# A minibinder against a DUF86 protein from Bacteroidales

The target was a DUF86 domain-containing protein from Bacteroidales. Its site consisted mainly of two helical stretches and the loop between them, forming a hydrophobic surface with polar and charged edges.

Target sequence: MREKVRDKGRLEHILEQLQNVESFLSGKTLADLQADKILQYAVIKSIEIIGEAAYMLSNEFRTQHSEVEWDGIIRMRHVLVHGYYQISVPLVWSIIEEDLPSFKEQIVKLLEITNTSRQTF

Starting binder, 75 residues: QSNRPPETREAVAAEFRELDGLIAKYGIADFPDVKAARAAFVRAFENRDPPMDQFILFYNLSEAVPEGIEERLRQ

In silico complex, binder last:
């Protein structure tokens, strides 16, 4: 199977999980997230899946789109998998509010490029 | 990028103060891994580095402190 088809599927999965996080947190505050362990688990799991999908992107794709902070989101996956019980909820909230919106815009743009291109990597 | 609501920044600071209190309580401030992790987080927090960077550094500190406590208690 061509890497381009697999990378598109991973980008679609990332976008779906970003939309899930937005849905989970619609109308919520930091205090709501701190108080709700089930909500924390759902949000953290979505971010973990995003990092996994980013990790599975081809090296060529990540290199060609280095404007995205792939290493940051991938390193977050490592923390979330290995250190779940010691996760700072306020810092997760800060990432969602400050980092993820621009990351989502980048994913949408990459999907547009992948959909309209017959690129071979 | 580091522009967070004051409430969120204060919540992060409160979590740090809890870990810092444990560092003082168990006398582990000079343990190399604890000292390095604390310094890295404090610098990133005070400089208002991106939240992803602060998140990773806070996690490193949150691992180093329990490990330091275990080492102290074995002594």
């Amino acid at each position: 199977m061509r890497e381009k088809v697999r990378d598109k599927g991973r980008l679609e999965h990332i976008l779906e999980q970003l939309q899930n996080v937005e849905s989970f947190l619609s109308g919520k505050t930091l205090a709501d997230l701190q108080a709700d362990k089930i909500l924390q688990y759902a949000v953290i799991k979505s971010i973990e899946i995003i990092g996994e999908a980013a990790y599975m992107l081809s090296n060529e794709f990540r290199t060609q789109h280095s404007e995205v902070e792939w290493d940051g989101i991938i390193r977050m996956r490592h923390v979330l998998v290995h250190g779940y019980y010691q996760i700072s909820v306020p810092l997760v909230w800060s990432i969602i509010e400050e980092d993820l919106p621009s990351f989502k815009e980048q994913i949408v743009k990459l999907l547009e490029i992948t959909n309209t291109s017959r690129q071979t990597f | 990028q580091s522009n967070r609501p004051p409430e969120t920044r204060e919540a992060v600071a409160a979590e740090f103060r809890e870990l810092d209190g444990l560092i003082a309580k168990y006398g582990i401030a000079d343990f190399p891994d604890v000292k390095a992790a604390r310094a890295a987080f404090v610098r990133a927090f005070e400089n208002r580095d991106p939240p992803m960077d602060q998140f990773i550094l806070f996690y490193n500190l949150s691992e180093a402190v329990p490990e330091g406590i275990e080492e102290r208690l074995r002594q």

The binder's third helix lay across the site, with F55 among target residues M76, V79, I87, L91, V92 and I95. Its first helix covered target P90, and its N-terminal loop reached target E98. Nothing was measured in the lab: the structures were predicted, and each effect was judged from the computed interface. Every mutant was compared with its parent, the best design up to that point.

## The acidic edge and the third helix

The first mutation was R4M, in the binder's N-terminal loop, where the arginine had rested against target S94 and formed a salt bridge with E98. The mutant came out ahead in the prediction and became the parent. The salt bridge gave way to hydrogen bonds from the backbone of binder N3 and M4 to E98. Removing the arginine may have let the loop settle with its main chain facing the carboxylate.

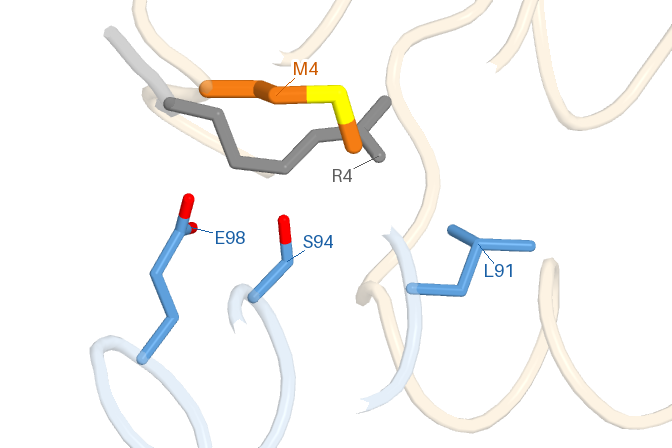
R4M beside target L91, S94 and E98, with the old side chain in gray, the new one in orange and target residues in blue. In every panel, a dashed line is a polar contact in that particular model; only those that persist from model to model count as bonds in the text.

P51W changed a proline early in the third helix that sat against target S94, I95 and E98. Predicted affinity was far lower, and the proline stayed. The binder could no longer be placed reliably, so there were no new contacts to interpret. Most likely the indole was too bulky for the space.

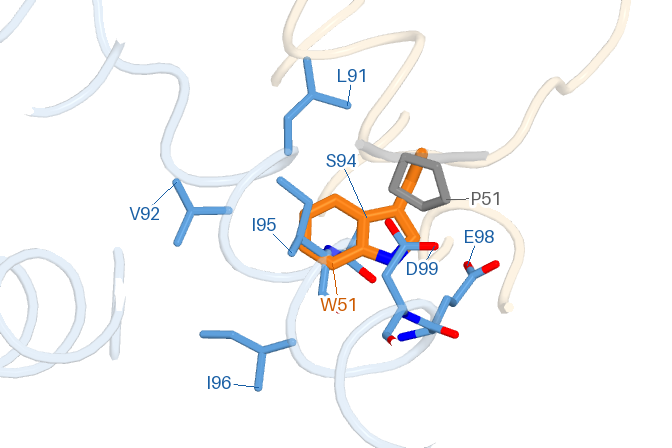
P51W laid onto the parent's pose, near target S94, I95, E98 and D99.

The next mutant combined S2F, I56T and Y59R. In the parent, S2 hydrogen-bonded to target E98, I56 touched target R75, and Y59 lay on target V79 and G83. This combination fell far behind in the prediction and was dropped. F2 still touched E98, R59 kept only V79, and T56 merely grazed V79. Binder S62 gained a hydrogen bond to the backbone of target Q86, but the binder's backbone bonds to E98 and D99 disappeared. Poorer packing may have loosened the fit, although no single mutation could be blamed.

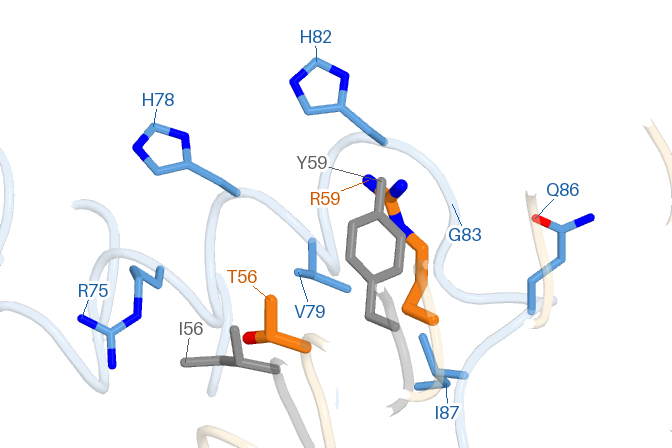
Y59R and I56T with target R75, V79, G83 and Q86.

P66H lay farther along the third helix, at a proline with no consistent target contact. Predicted affinity was higher, and the mutation was carried forward with R4M. The histidine leaned on target Y85. That contact could have helped, but so could simply removing a proline, which lacks the amide hydrogen needed for regular helical bonding.

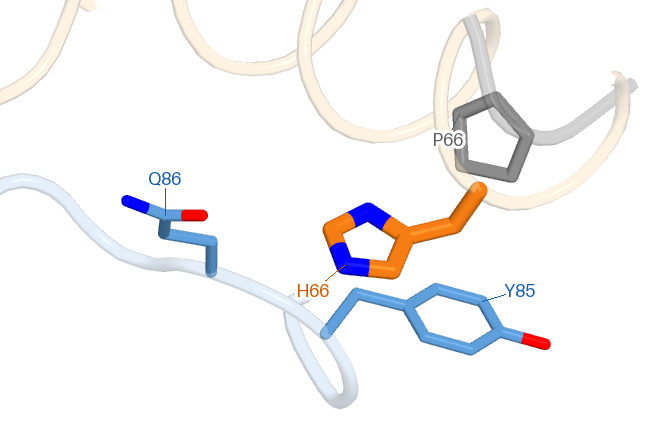
P66H next to target Y85 and Q86.

M4Y returned to the N-terminal loop, where the methionine engaged target E98 through its backbone. It came out behind in the prediction, so M4 remained. The tyrosine preserved that bond and added contact with target S94. At the far end, binder E63 gained a hydrogen bond to target Q86 while H66 left target Y85. These contacts offered no clear explanation.

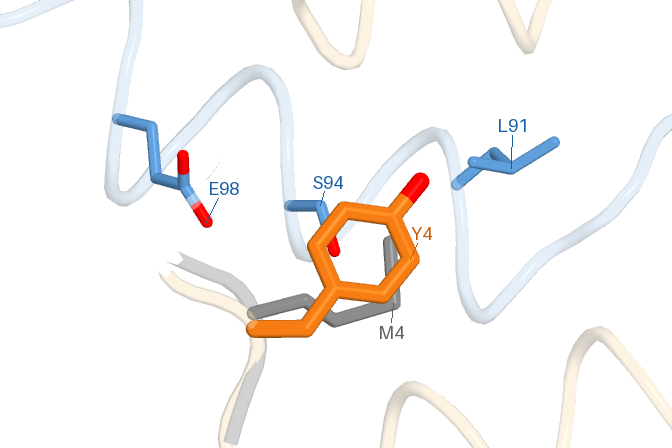
M4Y beside target L91, S94 and E98.

Y59A removed the ring that had covered target V79 and G83. Predicted affinity was essentially unchanged, and the parent was retained. Alanine still reached V79, suggesting that the rest of the tyrosine contributed little overall.

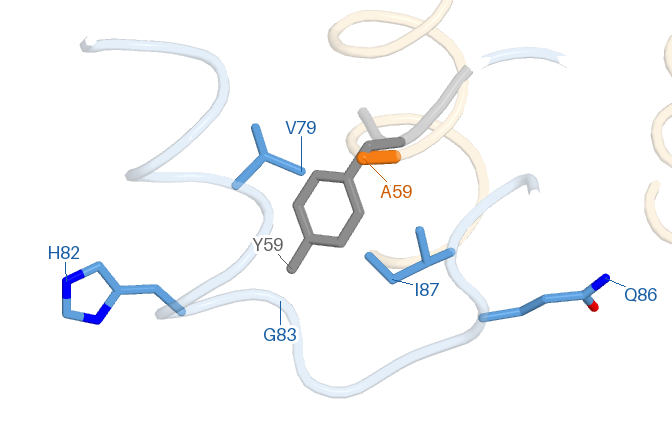
Y59A with target V79, G83 and neighbouring residues.

P51K put a positive charge where the proline met target S94, I95 and E98. The prediction placed this mutant far behind, and it was discarded. Lysine formed salt bridges with target E98 and D99 and a hydrogen bond with S94, but the binder shifted, and its residues 2 to 4 lost their bonds to E98. Pairing the charges apparently came at the cost of a better overall seating.

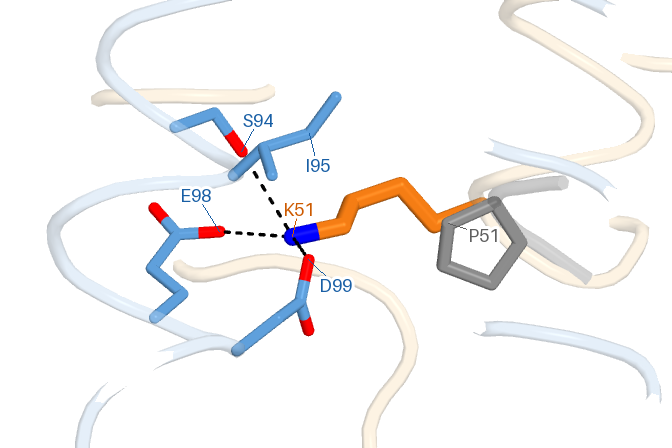
P51K near target S94, I95, E98 and D99, with the parent laid onto the new pose.

P51L offered the same three target residues, S94, I95 and E98, a branched hydrophobic side chain. It came out level in the prediction and was not adopted. Leucine held all three contacts, and the third helix picked up others at target Q86 and I87. The N-terminal bonds to E98 vanished here too, so their loss alone probably did not explain the lysine result.

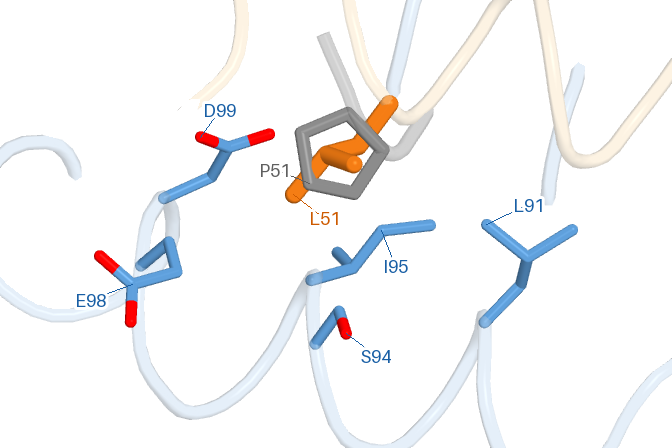
P51L among target L91, S94, I95, E98 and D99.

## The first helix and the N-terminal loop

E15K reversed a charge in the first helix, where the glutamate hydrogen-bonded to target S88 and touched both S88 and P90. Predicted affinity was much lower, and E15 was kept. Lysine reached only P90, while binder T8 lost P90 and H66 lost target Y85. The carboxylate had probably anchored this helix by accepting a hydrogen bond from S88, something a lysine side chain cannot do.

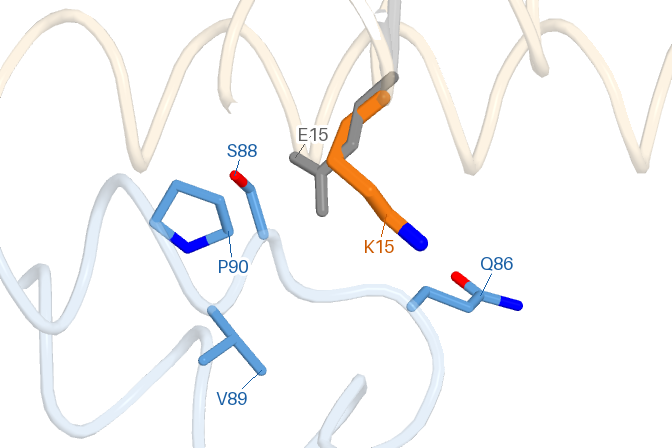
E15K facing target S88, V89 and P90.

N3K altered a loop residue whose backbone bonded to target E98. The prediction showed no real difference, and the parent stood. Lysine made the same bond, as might be expected of a main-chain interaction.

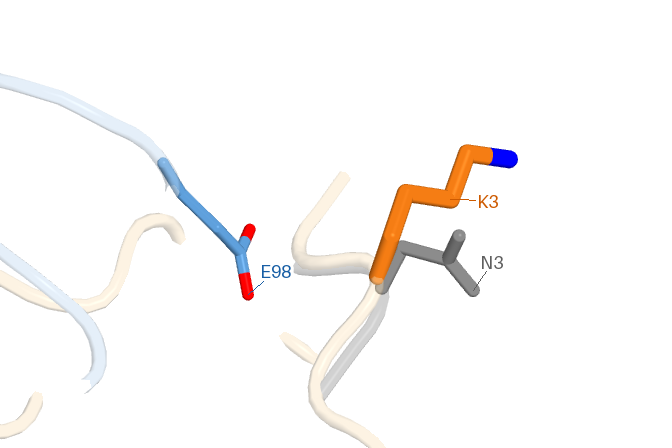
N3K beside target E98.

E7D shortened an acidic side chain in the first helix that had no lasting contact with the target. Predicted affinity hardly moved, so E7 stayed. Aspartate also remained clear of the target, the likely reason it mattered so little, although binder P51 gained a contact with target D99.

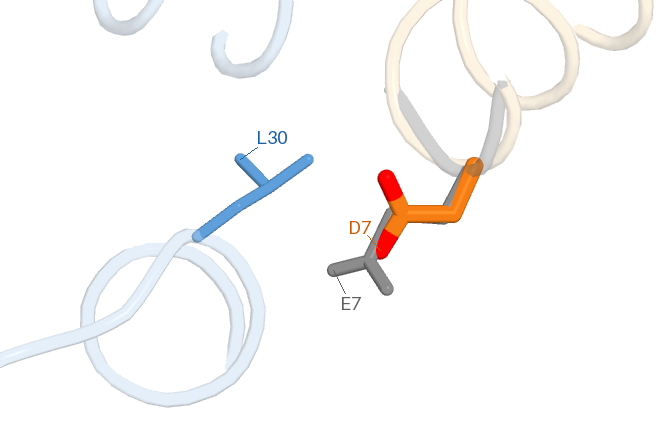
E7D with target L30.

## The hydrophobic centre and its rim

A11L, M52I and Y59Q were introduced together. A11 had touched target P90, and Y59 target V79 and G83. M52 had lain against target G72, I73 and I95, with its backbone bonded to D99. The mutant came out ahead in the prediction, and all three mutations joined the parent.

L11 now bridged target L30 and P90, while I52 kept the methionine's contacts and added packing against target M76 and D99. Q59 touched target V79 and I87 and hydrogen-bonded to the backbone of Q86 and S88. Binder I56 also gained target M76 and V79. Fuller hydrophobic packing was a plausible cause, but the individual contributions were not separated.

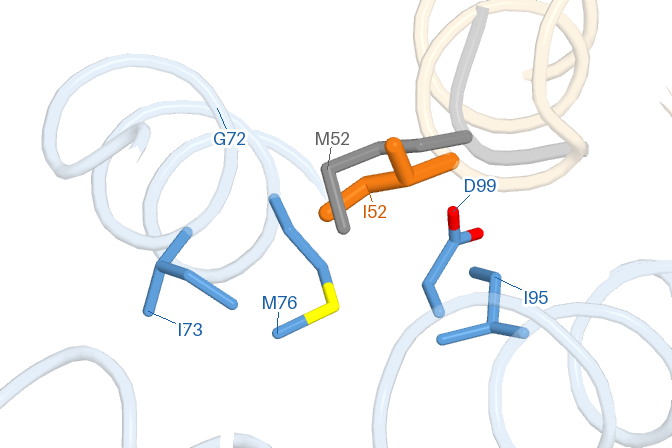
M52I among target G72, I73, M76, I95 and D99.

Another mutant carried P51R, F55K and S62H. P51 had rested on target S94, I95 and E98, and S62 had only brushed target Y85 and Q86. F55 had been surrounded by target M76, V79, L80, I87, L91, V92 and I95. Predicted affinity was far lower, and none of the three was kept.

The binder moved, with R51 pairing with target D99 and H62 touching target S88. K55 retained only L91 from the hydrophobic cluster and turned to target S94, E98 and D99. Swapping a buried ring for a charge was probably costly, though the shift also resembled that seen with P51K alone.

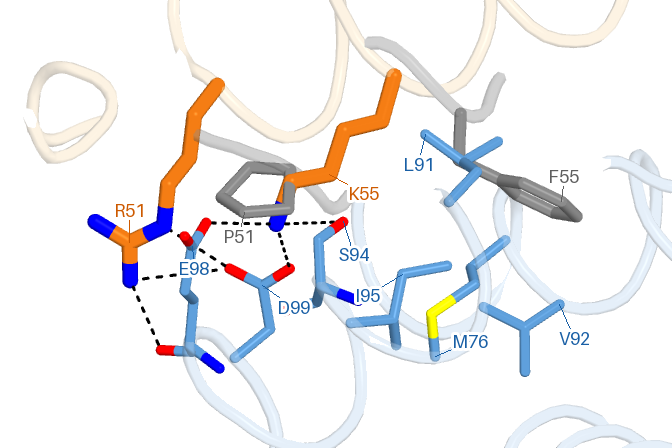
F55K and P51R with target M76, L91, S94, I95, E98 and D99.

N3Y, E15K and I56E were then combined. N3 had made its backbone bond to target E98, E15 had engaged target S88 and P90, and I56 had covered target R75, M76 and V79. This set finished far behind in the prediction, leaving the parent in place. Y3 kept the backbone bond, but K15 lost the hydrogen bond to S88. E56 gave up M76 and V79 and, like binder D53, formed a salt bridge with R75. Given its earlier effect, E15K may have been enough to cause the drop, so the other two mutations could not be judged.

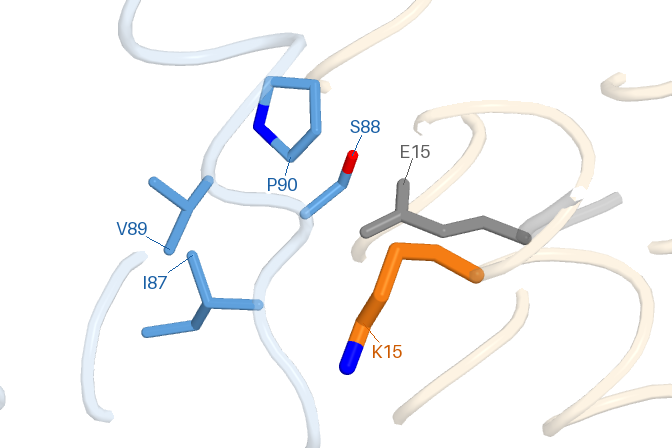
E15K near target I87, S88, V89 and P90.

P51M substituted a long, flexible side chain for the proline lying on target S94, I95 and E98. Its predicted affinity was lower, and it was set aside. Methionine held S94 and E98 but missed I95, and the N-terminal bonds to E98 were lost. Leucine had shed those bonds without penalty in an earlier parent, making poorer packing against I95 the likelier explanation.

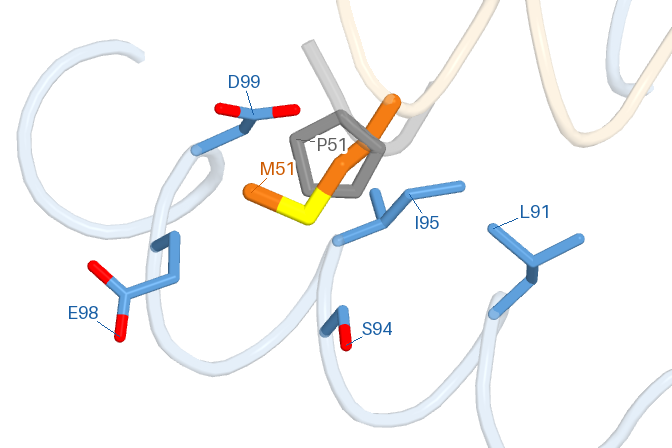
P51M beside target S94, I95, E98 and D99.

## The target's connecting loop

Q59M replaced the glutamine that touched target V79 and I87 and bonded to the backbone of Q86 and S88. Mutant and parent were about even in the prediction, and Q59 remained. Methionine preserved the packing without the hydrogen bonds, implying that those bonds had contributed little to the earlier gain.

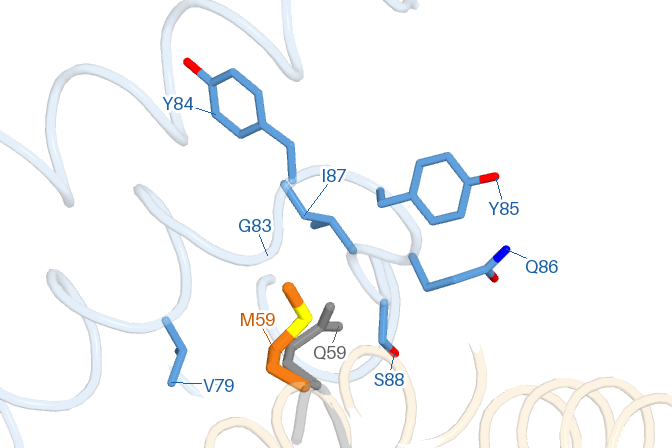
Q59M with target V79, Q86, I87 and S88.

H66S removed the imidazole resting on target Y85. Predicted affinity was about the same, and the parent kept H66. Serine made no persistent target contact, so the benefit of P66H had probably come more from taking proline out of the helix than from touching Y85.

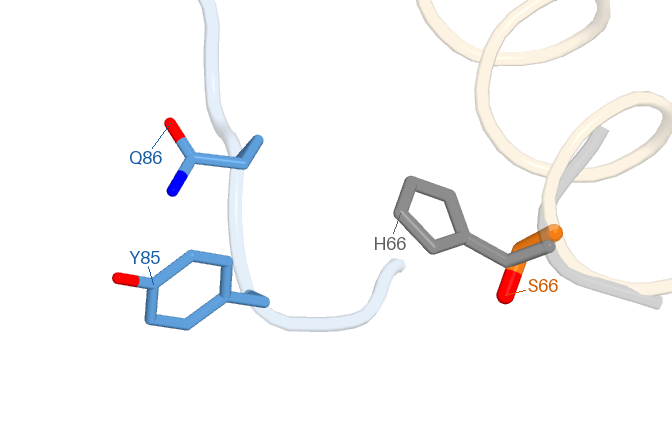
H66S next to target Y85 and Q86.

## The whole interface

The best design carried R4M, A11L, M52I, Y59Q and P66H. It came out far ahead of the starting binder in the prediction, with a confidently modelled interface.

Final binder: QSNMPPETRELVAAEFRELDGLIAKYGIADFPDVKAARAAFVRAFENRDPPIDQFILFQNLSEAVHEGIEERLRQ

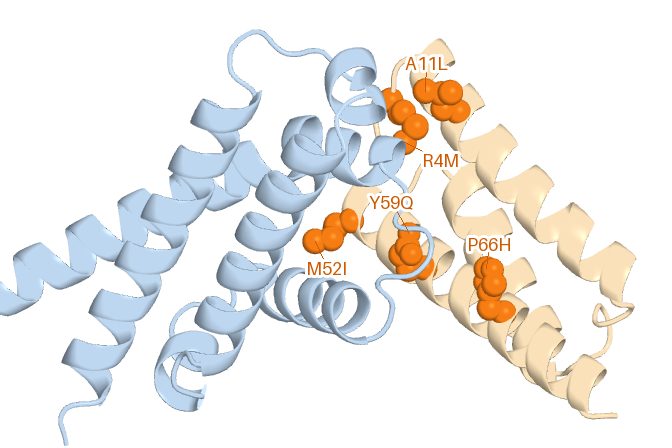
The final complex, with the target in pale blue, the binder in pale orange and side chains that differ from the start as orange spheres.

The predictions favored a hydrophobic centre on the binder's third helix, with aromatic F55 flanked by aliphatic I52 and I56 over target M76, V79 and I95, although these positions were only varied in combination. On the first helix, they favored E15 as a hydrogen-bond acceptor for target S88, and the best design had leucine at position 11 covering target L30 and P90. Binder position 51 needed a compact nonpolar residue that reached target I95, either proline or leucine, and methionine was preferred to arginine or tyrosine at position 4. Positions 3, 7 and 59 tolerated the single mutations tried.

The choices to avoid, by these predictions, were proline at binder position 66, lysine at 15, and tryptophan, methionine or a positive charge at 51. A charge at 55 was also suspect. Although target E98 and D99 offered salt bridges, the predictions favored meeting them with the binder's backbone while keeping the hydrophobic centre seated.